# A helical minibinder against a DUF3127 protein

A tryptophan on a β-strand offers its broad indole ring to the binder in this study. It belongs to a DUF3127 domain-containing protein from Bacteroidota, or possibly one domain of that protein, and it shares the site with other aromatic and charged side chains. The binder is a three-helix protein of 88 residues. All structures and binding effects described here are predicted by computation, not measured.

Target sequence: MSTEITGKVVKILPEQKGQGKNGTWVKQEFVIETMDQYPKKACFSAWGDKTAAIKQLITGDEITVSFNIESREYNERWYTDLRAWKIVKGSQTTSSPNINDAPPLSENDIPPEEESSDLPF

Starting binder: SLSDAEYLREAKEYMDRGFREAEGIRDPEEVRERYSEIFFAAMDRLERKFREEGLYNAKNRGRLYRIMSDGYDYYMDKLNEKLRRLAQ

Co-folded model of the target and the binder:
């Protein structure tokens, strides 16, 4: 499933990473706000090489995010994950990604979680 | 709360269920993608558990990241085993 949303970057959360014997894992989250009459915030996560585009973002950038949506149950609560796989600066609302920009397959995820205190790691 | 070994065991058990459900996948690129998704889900679940148990803080960050790194190694080992079997 492939979906896109356009919004303004309002928060870039600290990168999380660790080192194992088989390499480094990395995850980073960011938040956009939609620019319609009733703006809403959406928190996205990206893993691995998909985090590279986040490094070029600053608060206030207008971006279009391509992402997968998946909800999972944990302790009788449903959590929804928005996993970004493509980030483009500017508004891009007219077309699907071309053939060589295939999105990742959907995943069974814990929903994105926003830090209430915004503490850095 | 659980010990670090118990948290890791739970994460491995979660991943193993996903890997069993994915056993029928034979396209190597599909396997790579599905296995990584299973790992991401397992780590998000671990992080949620830390939050709910009051352990998502600077004091416990090293523990969380170490367990995640051990989980990453486990996932990579399982992925490589699967890909090796497909290459036979």
């Amino acid at each position: 499933m492939s979906t896109e949303i356009t919004g303004k970057v309002v928060k870039i959360l600290p990168e999380q990473k660790g080192q194992g014997k088989n390499g480094t894992w990395v995850k980073q989250e960011f938040v956009i706000e939609t620019m319609d009459q009733y703006p809403k915030k959406a928190c996205f996560s990206a893993w691995g090489d998909k985090t590279a585009a986040i490094k070029q973002l600053i608060t206030g950038d207008e971006i279009t995010v391509s992402f997968n949506i998946e909800s999972r149950e944990y302790n009788e609560r449903w959590y929804t994950d928005l996993r970004a796989w493509k980030i483009v600066k500017g508004s891009q609302t007219t077309s699907s990604p071309n053939i060589n920009d295939a999105p990742p397959l959907s995943e069974n995820d814990i929903p994105p979680e926003e830090e209430s205190s915004d503490l850095p790691f | 709360s659980l010990s670090d070994a118990e948290y890791l065991r739970e994460a491995k058990e979660y991943m193993d269920r996903g890997f069993r459900e994915a056993e029928g996948i034979r396209d190597p690129e599909e396997v790579r993608e599905r296995y990584s998704e299973i790992f991401f889900a397992a780590m998000d679940r671990l992080e949620r558990k830390f939050r709910e148990e009051g352990l998502y803080n600077a004091k416990n960050r090293g523990r969380l990241y170490r367990i995640m790194s051990d989980g990453y190694d486990y996932y990579m080992d399982k992925l490589n085993e699967k890909l090796r079997r497909l290459a036979q």

In the starting complex, the binder's helix 2 covers the target's Trp47 and reaches its Lys27, Arg83, Tyr74 and Tyr79. Helix 3 lies along the target's Trp25 and the hairpin turn around its Lys21 and Asn22. Each design alters the running best, initially the starting binder, and is compared with it.

## 1. E37Y + R61F

The binder's Glu37, in helix 2, forms a salt bridge with the target's Arg83. Its Arg61, in helix 3, rests against the target's terminal Phe121 and hydrogen-bonds to that residue's backbone. Should E37Y + R61F be made, predicted recognition of the target will deteriorate sharply.

The complex cannot be modelled reliably, so the new contacts are unknown. Both changes trade a charged partner for an aromatic ring, and either could be responsible. The starting binder is kept.

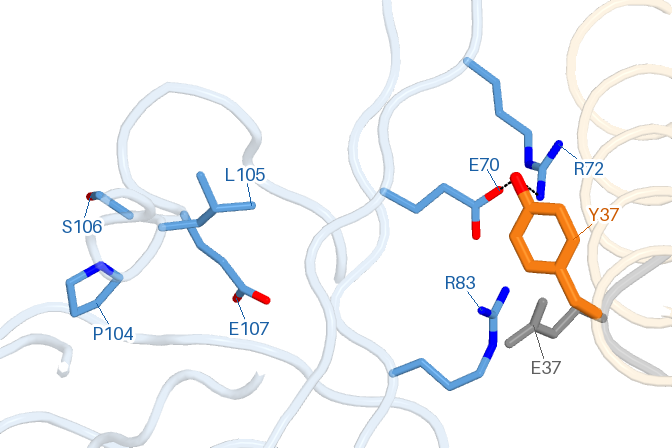
E37Y near the target's Glu70, Arg72 and Arg83, with the old side chain gray, the new one orange and target residues blue. Dashes in these pictures mark polar contacts in a single prediction; only those that persist from model to model count as bonds in the text.

## 2. E37Y + A41S + E52P

Along the binder's helix 2, Glu37 pairs with the target's Arg83, Ala41 grazes the target's Arg72, and Glu52 lies against the target's Tyr74 while hydrogen-bonding to its Asn75 and Tyr79. The variant E37Y + A41S + E52P has a predicted affinity far below that of the running best.

The binder shifts. Its Tyr37 leans on the target's Arg83 and hydrogen-bonds to Asn68, but its Ser41 and Pro52 find no lasting partner. The lost salt bridge may contribute, as may proline, which lacks the amide hydrogen a helix needs. The changes are dropped.

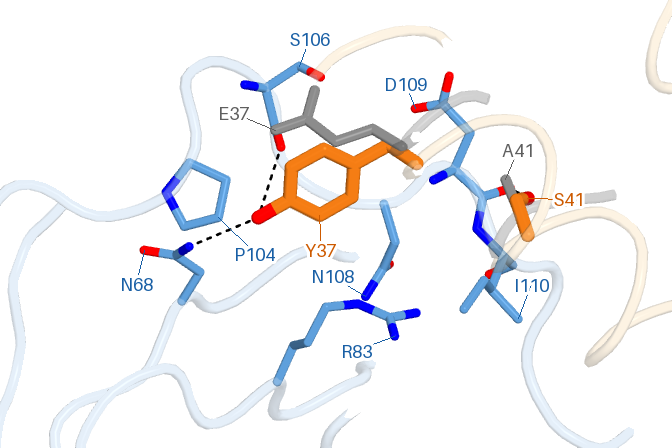
E37Y and A41S, with the target's Asn68, Arg83 and nearby C-terminal residues.

## 3. F40G + R48M

In helix 2, the binder's Phe40 presses against the target's Trp47 and Arg83, and its Arg48 against the target's Tyr74 and Tyr79. Were the binder to take on F40G + R48M, the predicted result would be an improvement in binding.

Gly40 hardly reaches the former partners, while Met48 lies against the target's Arg72 and Tyr79. The binder settles differently: its Tyr14 and Glu37 gain hydrogen bonds to the target's Glu70 and Asn68, respectively, and its Phe39 meets the target's Trp25. Neutral methionine may suit a spot beside an arginine, and the new seating may help, but the two changes cannot be separated. This design becomes the running best.

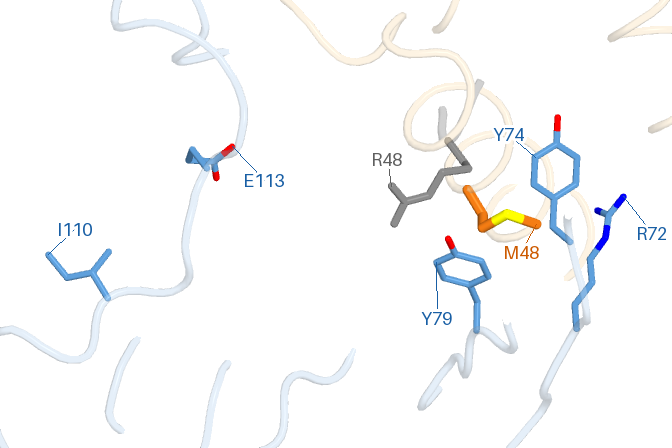
R48M beside the target's Arg72, Tyr74 and Tyr79.

## 4. A41S

The binder's Ala41, in helix 2, now brushes the target's Glu70 and Arg83. With A41S in place, predicted binding rises.

The added hydroxyl hydrogen-bonds to the target's Glu70, although the binder's Asp44 loses a hydrogen bond to the target's Ser45. Here the gain belongs to one change, probably because serine gives the carboxylate a donor while adding little bulk. The same change was part of design 2, where the pose and accompanying changes differed. Ser41 is carried forward.

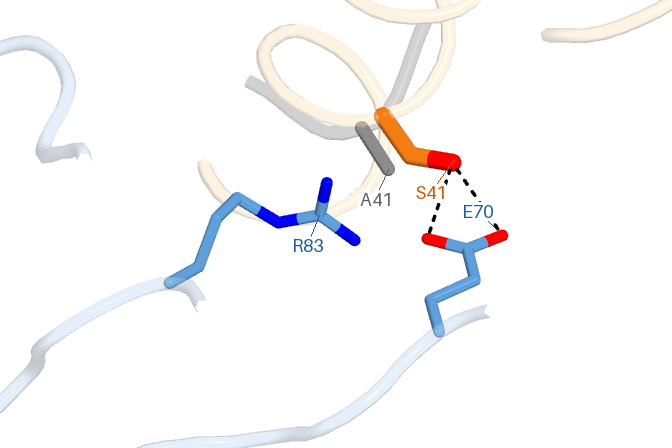
A41S with the target's Glu70 and Arg83.

## 5. S41G + R45E + Y65F

The binder's Ser41 bonds to the target's Glu70, its Arg45 lies along the target's Arg72, and its Tyr65, in helix 3, contacts the target's Gln16 and Trp25. Should S41G + R45E + Y65F be made, predicted recognition will continue essentially unaltered.

The backbone of Gly41 hydrogen-bonds to the target's Arg72, with which Glu45 forms a salt bridge. Phe65 keeps the ring's contacts and adds the target's Lys17. However, the serine's bond disappears, as does the salt bridge from the binder's Asp44 to the target's Lys27. Gains and losses plausibly cancel, and the running best stands.

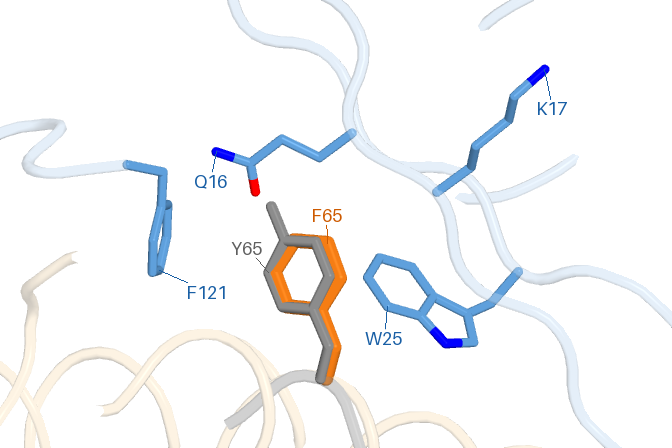
Y65F among the target's Gln16, Lys17, Trp25 and Phe121.

## 6. E47F + E52V + M68V

The binder's Glu47 forms a salt bridge with the target's Lys27. Its Glu52 lies against the target's Tyr74 and Tyr79, hydrogen-bonding to the latter, and its Met68, in helix 3, touches both target tryptophans. The variant E47F + E52V + M68V shows increased predicted affinity relative to the running best.

The binder's Phe47 covers the target's Lys27 and Trp47, Val52 stays against the tyrosines, and Val68 still reaches both tryptophans. The binder's Asp44 regains its bond to the target's Ser45, and its Tyr65 bonds to the target's Gln16. Aromatic rings and the hydrocarbon stem of lysine probably favor nonpolar neighbors here, though no single change can be credited. All three are carried forward.

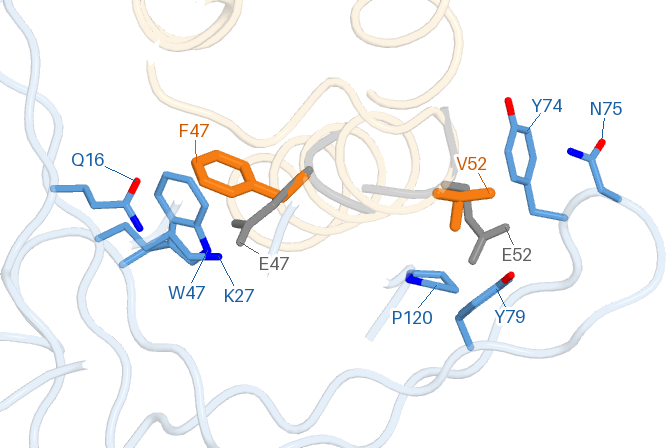
E52V and E47F near the target's Lys27, Trp47, Tyr74 and Tyr79, with the old binder laid onto the new pose.

## 7. E53R + S69P

The binder's Glu53, late in helix 2, touches and hydrogen-bonds to the target's Tyr74. Its Ser69, in helix 3, hydrogen-bonds to the target's Trp25 and Gln19 backbone. Were the binder to take on E53R + S69P, the predicted result would be a large loss of binding.

Arg53 preserves the contacts with the tyrosine, whereas Pro69 merely rests against the target's Trp25. The link between the binder's Asp44 and the target's Lys27 also goes. Proline is the likelier cause, since it can distort helix 3 where it meets the hairpin. Neither change is kept.

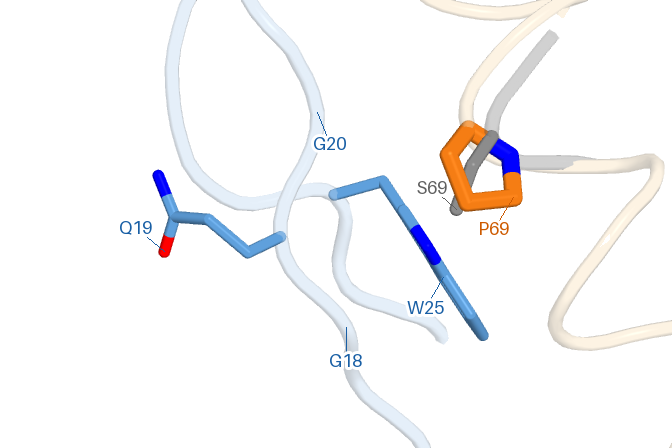
S69P beside the target's Gly18, Gln19, Gly20 and Trp25.

## 8. E37D + D77N

The binder's Glu37 engages the target's Asn68 and Arg83 but sits near its like-charged Glu70. In helix 3, the binder's Asp77 hydrogen-bonds to the target's Asn22. With E37D + D77N in place, predicted binding stays about level.

Asp37 keeps both favorable contacts, suggesting that a shorter acid serves too. Asn77 only skims the target's Asn22, but the binder's Asp73 takes up a hydrogen bond there, perhaps compensating. The running best is retained.

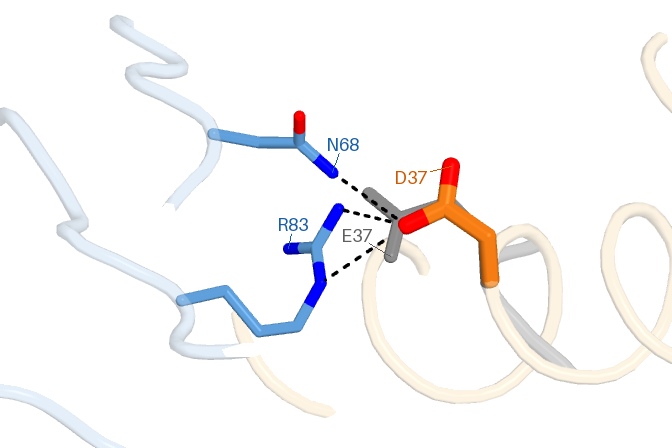
E37D with the target's Asn68 and Arg83.

## 9. Y72F

The binder's Tyr72, in helix 3, lies across the target's Gly23, Thr24 and Trp25. Should Y72F be made, predicted recognition will remain much the same.

Phe72 covers the same residues and also touches the target's Asn22. The ring appears to do the work, with little help from the hydroxyl. Tyrosine stays.

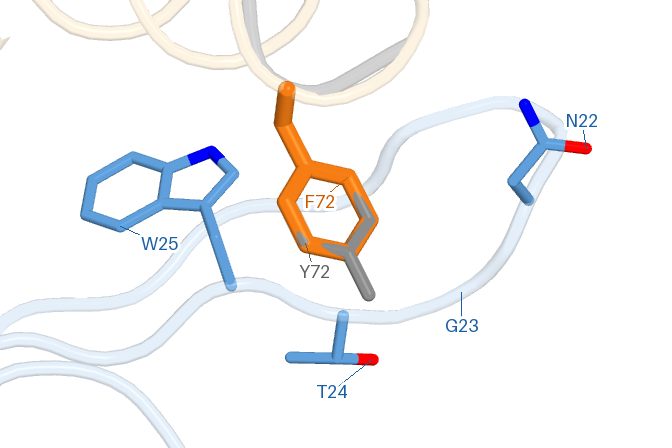
Y72F against the target's Asn22, Gly23, Thr24 and Trp25.

## 10. S41W + R45W + S69H

The binder's Ser41 bonds to the target's Glu70, its Arg45 sits against the like-charged target Arg72, and its Ser69 bonds to the target's Gln19 and Trp25. For the variant S41W + R45W + S69H, predicted affinity is greatly decreased relative to the running best.

The new tryptophans spread widely, Trp41 over target residues including Asn68, Glu70 and Arg83, and Trp45 over the target's Arg72 to Tyr74 and Tyr79. His69 keeps the bond to the target's Gln19 but not to Trp25, and the binder's Glu37 loses its salt bridge. Bulk at these positions may displace well-matched polar pairs, so broader contact need not help. The changes are discarded.

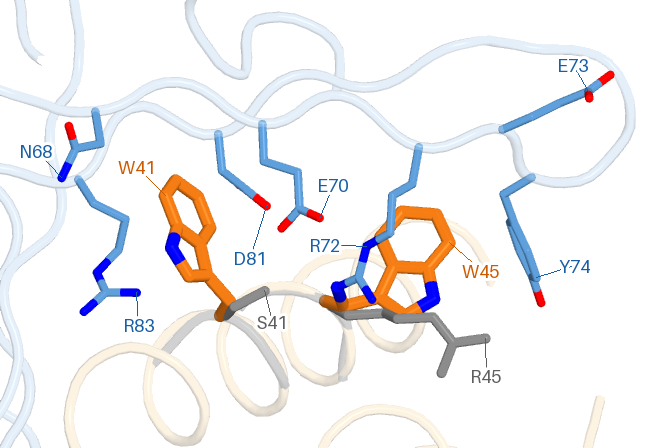
S41W and R45W over the target's Asn68, Glu70, Arg72, Tyr74 and Arg83.

## 11. G40W + A58N

The binder's Gly40 scarcely touches the target's Trp47 and Arg83, and its Ala58, in helix 3, has no persistent partner. Were the binder to take on G40W + A58N, the predicted result would be no clear change in binding.

Trp40 contacts the target's Trp47, Lys50 and Arg83, while Asn58 remains unengaged. The binder's Glu37 loses its links to the target's Asn68 and Arg83, and its Asp44 loses the bond to the target's Ser45. Added packing seems to be paid for in polar contacts. The running best is unchanged.

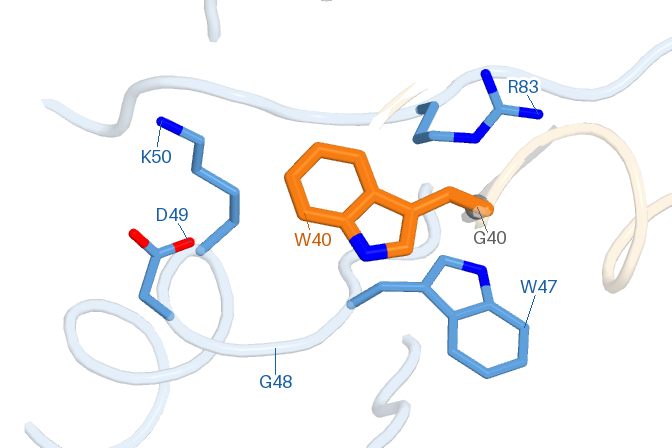
G40W near the target's Trp47, Lys50 and Arg83.

## 12. G40T

The binder's Gly40 has no side chain to offer the nearby target Trp47 and Arg83. With G40T in place, predicted binding holds roughly steady.

Thr40 touches both, yet the binder's Glu37 and Asp44 lose the same bonds as in design 11. Small and large side chains thus appear to make a similar trade, which cautions against crediting glycine alone for design 3. Gly40 remains.

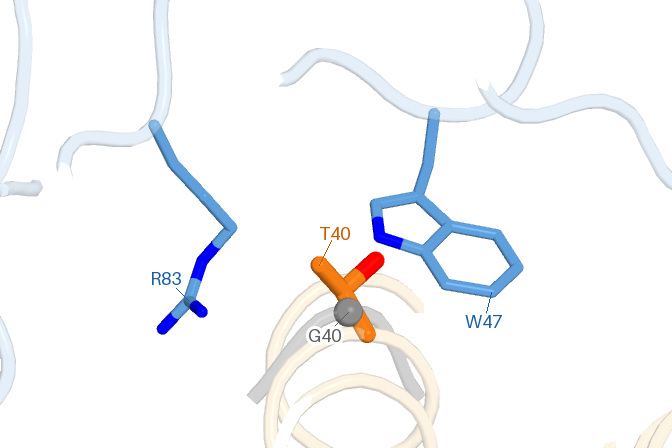
G40T with the target's Trp47 and Arg83.

## 13. R45E + S69A + Y72F

The binder's Arg45 adjoins the target's Arg72, its Ser69 bonds to the target's Gln19 and Trp25, and its Tyr72 covers the target's Gly23 to Trp25. Should R45E + S69A + Y72F be made, predicted recognition will be about as before.

Glu45 touches the target's Arg72 without forming a salt bridge, and Phe72 keeps the ring contacts. Ala69 only grazes the hairpin, while the binder's Ala58 picks up the target's Pro120 and Phe121. The serine's hydrogen bonds therefore seem dispensable in this combination, and its small size may matter more. Nothing is carried forward.

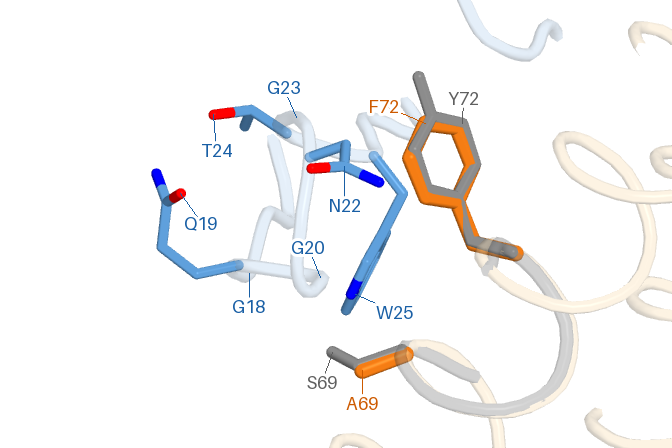
Y72F and S69A along the target's hairpin, including Gln19, Gly20, Gly23 and Trp25.

## 14. D73N

The binder's Asp73, in helix 3, rests on the target's Gly20 and Lys21 and hydrogen-bonds to the lysine's backbone. The variant D73N roughly matches the running best in predicted affinity.

Asn73 reproduces these contacts. A neutral amide can also hydrogen-bond to a backbone, so the charge is probably unnecessary. Asp73 is retained.

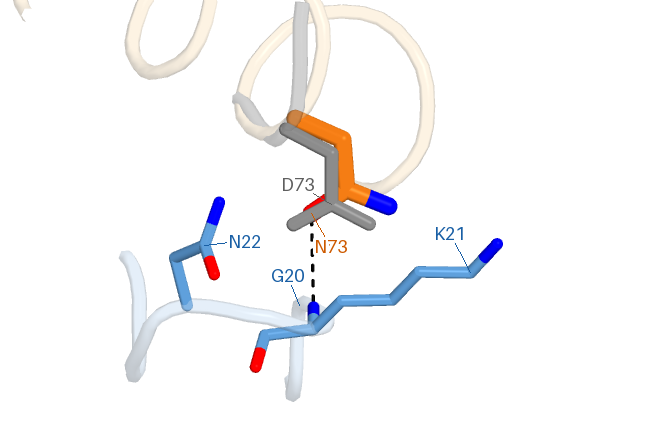
D73N beside the target's Gly20, Lys21 and Asn22.

## 15. G40W + V68M + S69M

The binder's Gly40 lies just within reach of the target's Trp47 and Arg83, its Val68 touches both target tryptophans, and its Ser69 bonds to the target's Gln19 and Trp25. Were the binder to take on G40W + V68M + S69M, the predicted result would be a severe loss of binding.

No dependable arrangement of the complex emerges. Trp40 was tolerated in design 11 and Met68 was present in the starting binder, so suspicion falls on Met69 crowding the hairpin, although the combination could be responsible. The running best stands.

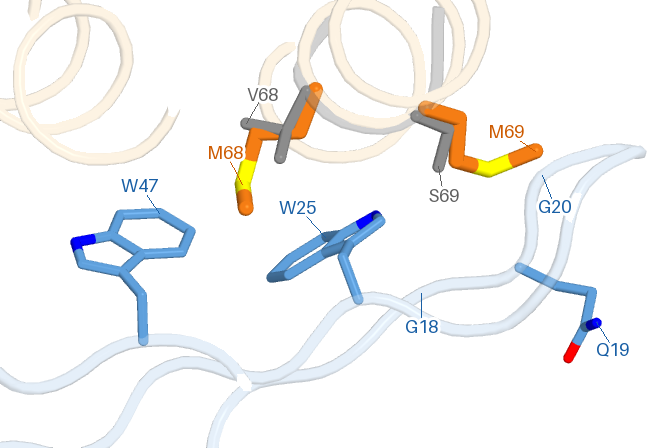
V68M and S69M near the target's Gln19, Gly20, Trp25 and Trp47, with the variant laid onto the earlier design's pose.

## 16. D44E

From helix 2, the binder's Asp44 forms salt bridges with the target's Lys27 and Arg83 and hydrogen-bonds to its Ser45 and Trp47, despite lying near its Asp81. With D44E in place, predicted binding stays about level.

Glu44 keeps most of this network, though it touches the target's Arg83 without a salt bridge. The site apparently accommodates a carboxylate at either length. Asp44 stays.

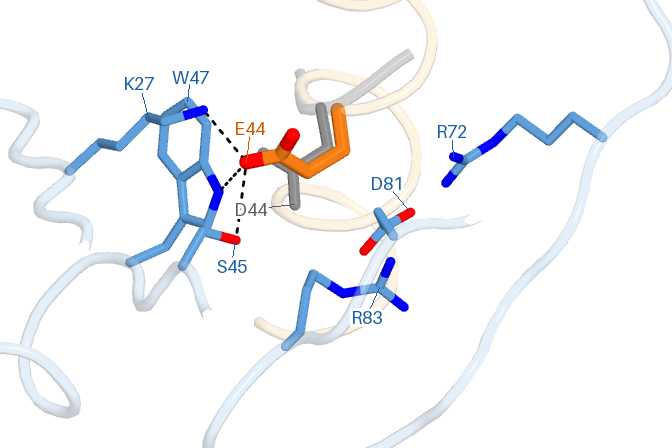
D44E among the target's Lys27, Ser45, Trp47, Asp81 and Arg83.

## 17. M43K + S69Y

The binder's Met43, in helix 2, lies against the target's Trp47, and its Ser69 bonds to the target's Gln19 and Trp25. Should M43K + S69Y be made, predicted recognition will deteriorate greatly.

The binder cannot be placed with confidence. Lys43 may bring a charge into a nonpolar contact, and Tyr69 may be too large for the space beside the hairpin. Their effects cannot be distinguished, and neither is kept.

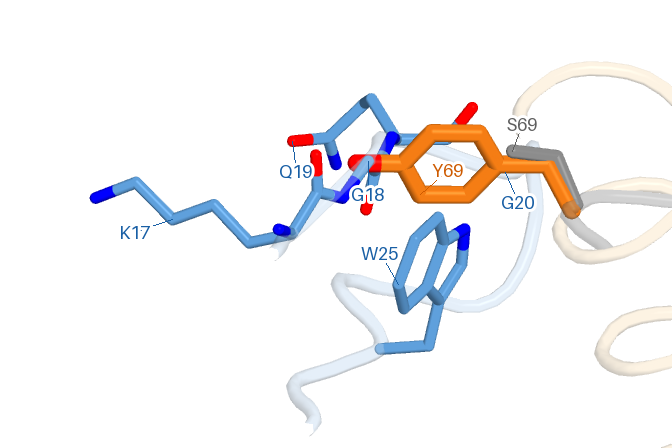
S69Y near the target's Lys17, Gly18, Gln19, Gly20 and Trp25, with the variant laid onto the earlier design's pose.

## What the target asks of a binder

Design 6 is the overall best, carrying F40G + A41S + E47F + R48M + E52V + M68V. It is predicted to bind far better than the starting binder, and its interface is modelled with confidence.

Final binder: SLSDAEYLREAKEYMDRGFREAEGIRDPEEVRERYSEIFGSAMDRLFMKFRVEGLYNAKNRGRLYRIVSDGYDYYMDKLNEKLRRLAQ

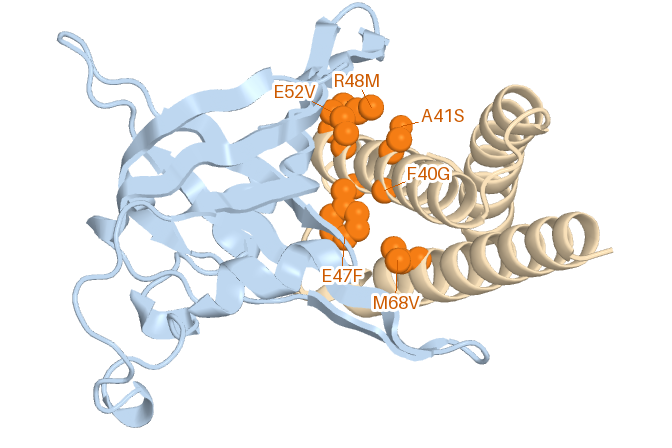
The final complex, with the target pale blue, the binder pale orange and side chains that differ from the start as orange spheres.

The predictions favor nonpolar cover for the target's aromatic residues. The binder's Phe39, Met43, Phe47 and Val68 surround the target's Trp47, while its Met48 and Val52 meet the target's Tyr74 and Tyr79. The target's Trp25 takes the binder's Val68 and aromatic rings at binder positions 65 and 72.

Alongside this packing, they favor acids of either length at binder positions 37 and 44, facing the target's Arg83 and Lys27, and a small donor, serine, at position 41 for the target's Glu70. Binder position 40 accepts varied sizes, and position 73 accepts an acid or an amide.

At binder position 69, they favor serine or alanine. Every design with proline or a larger residue there fares far worse, though always in company with other changes. With the same caveat, the predictions argue against proline within the contact helices, tyrosine at binder position 37, lysine at 43, and paired tryptophans at 41 and 45.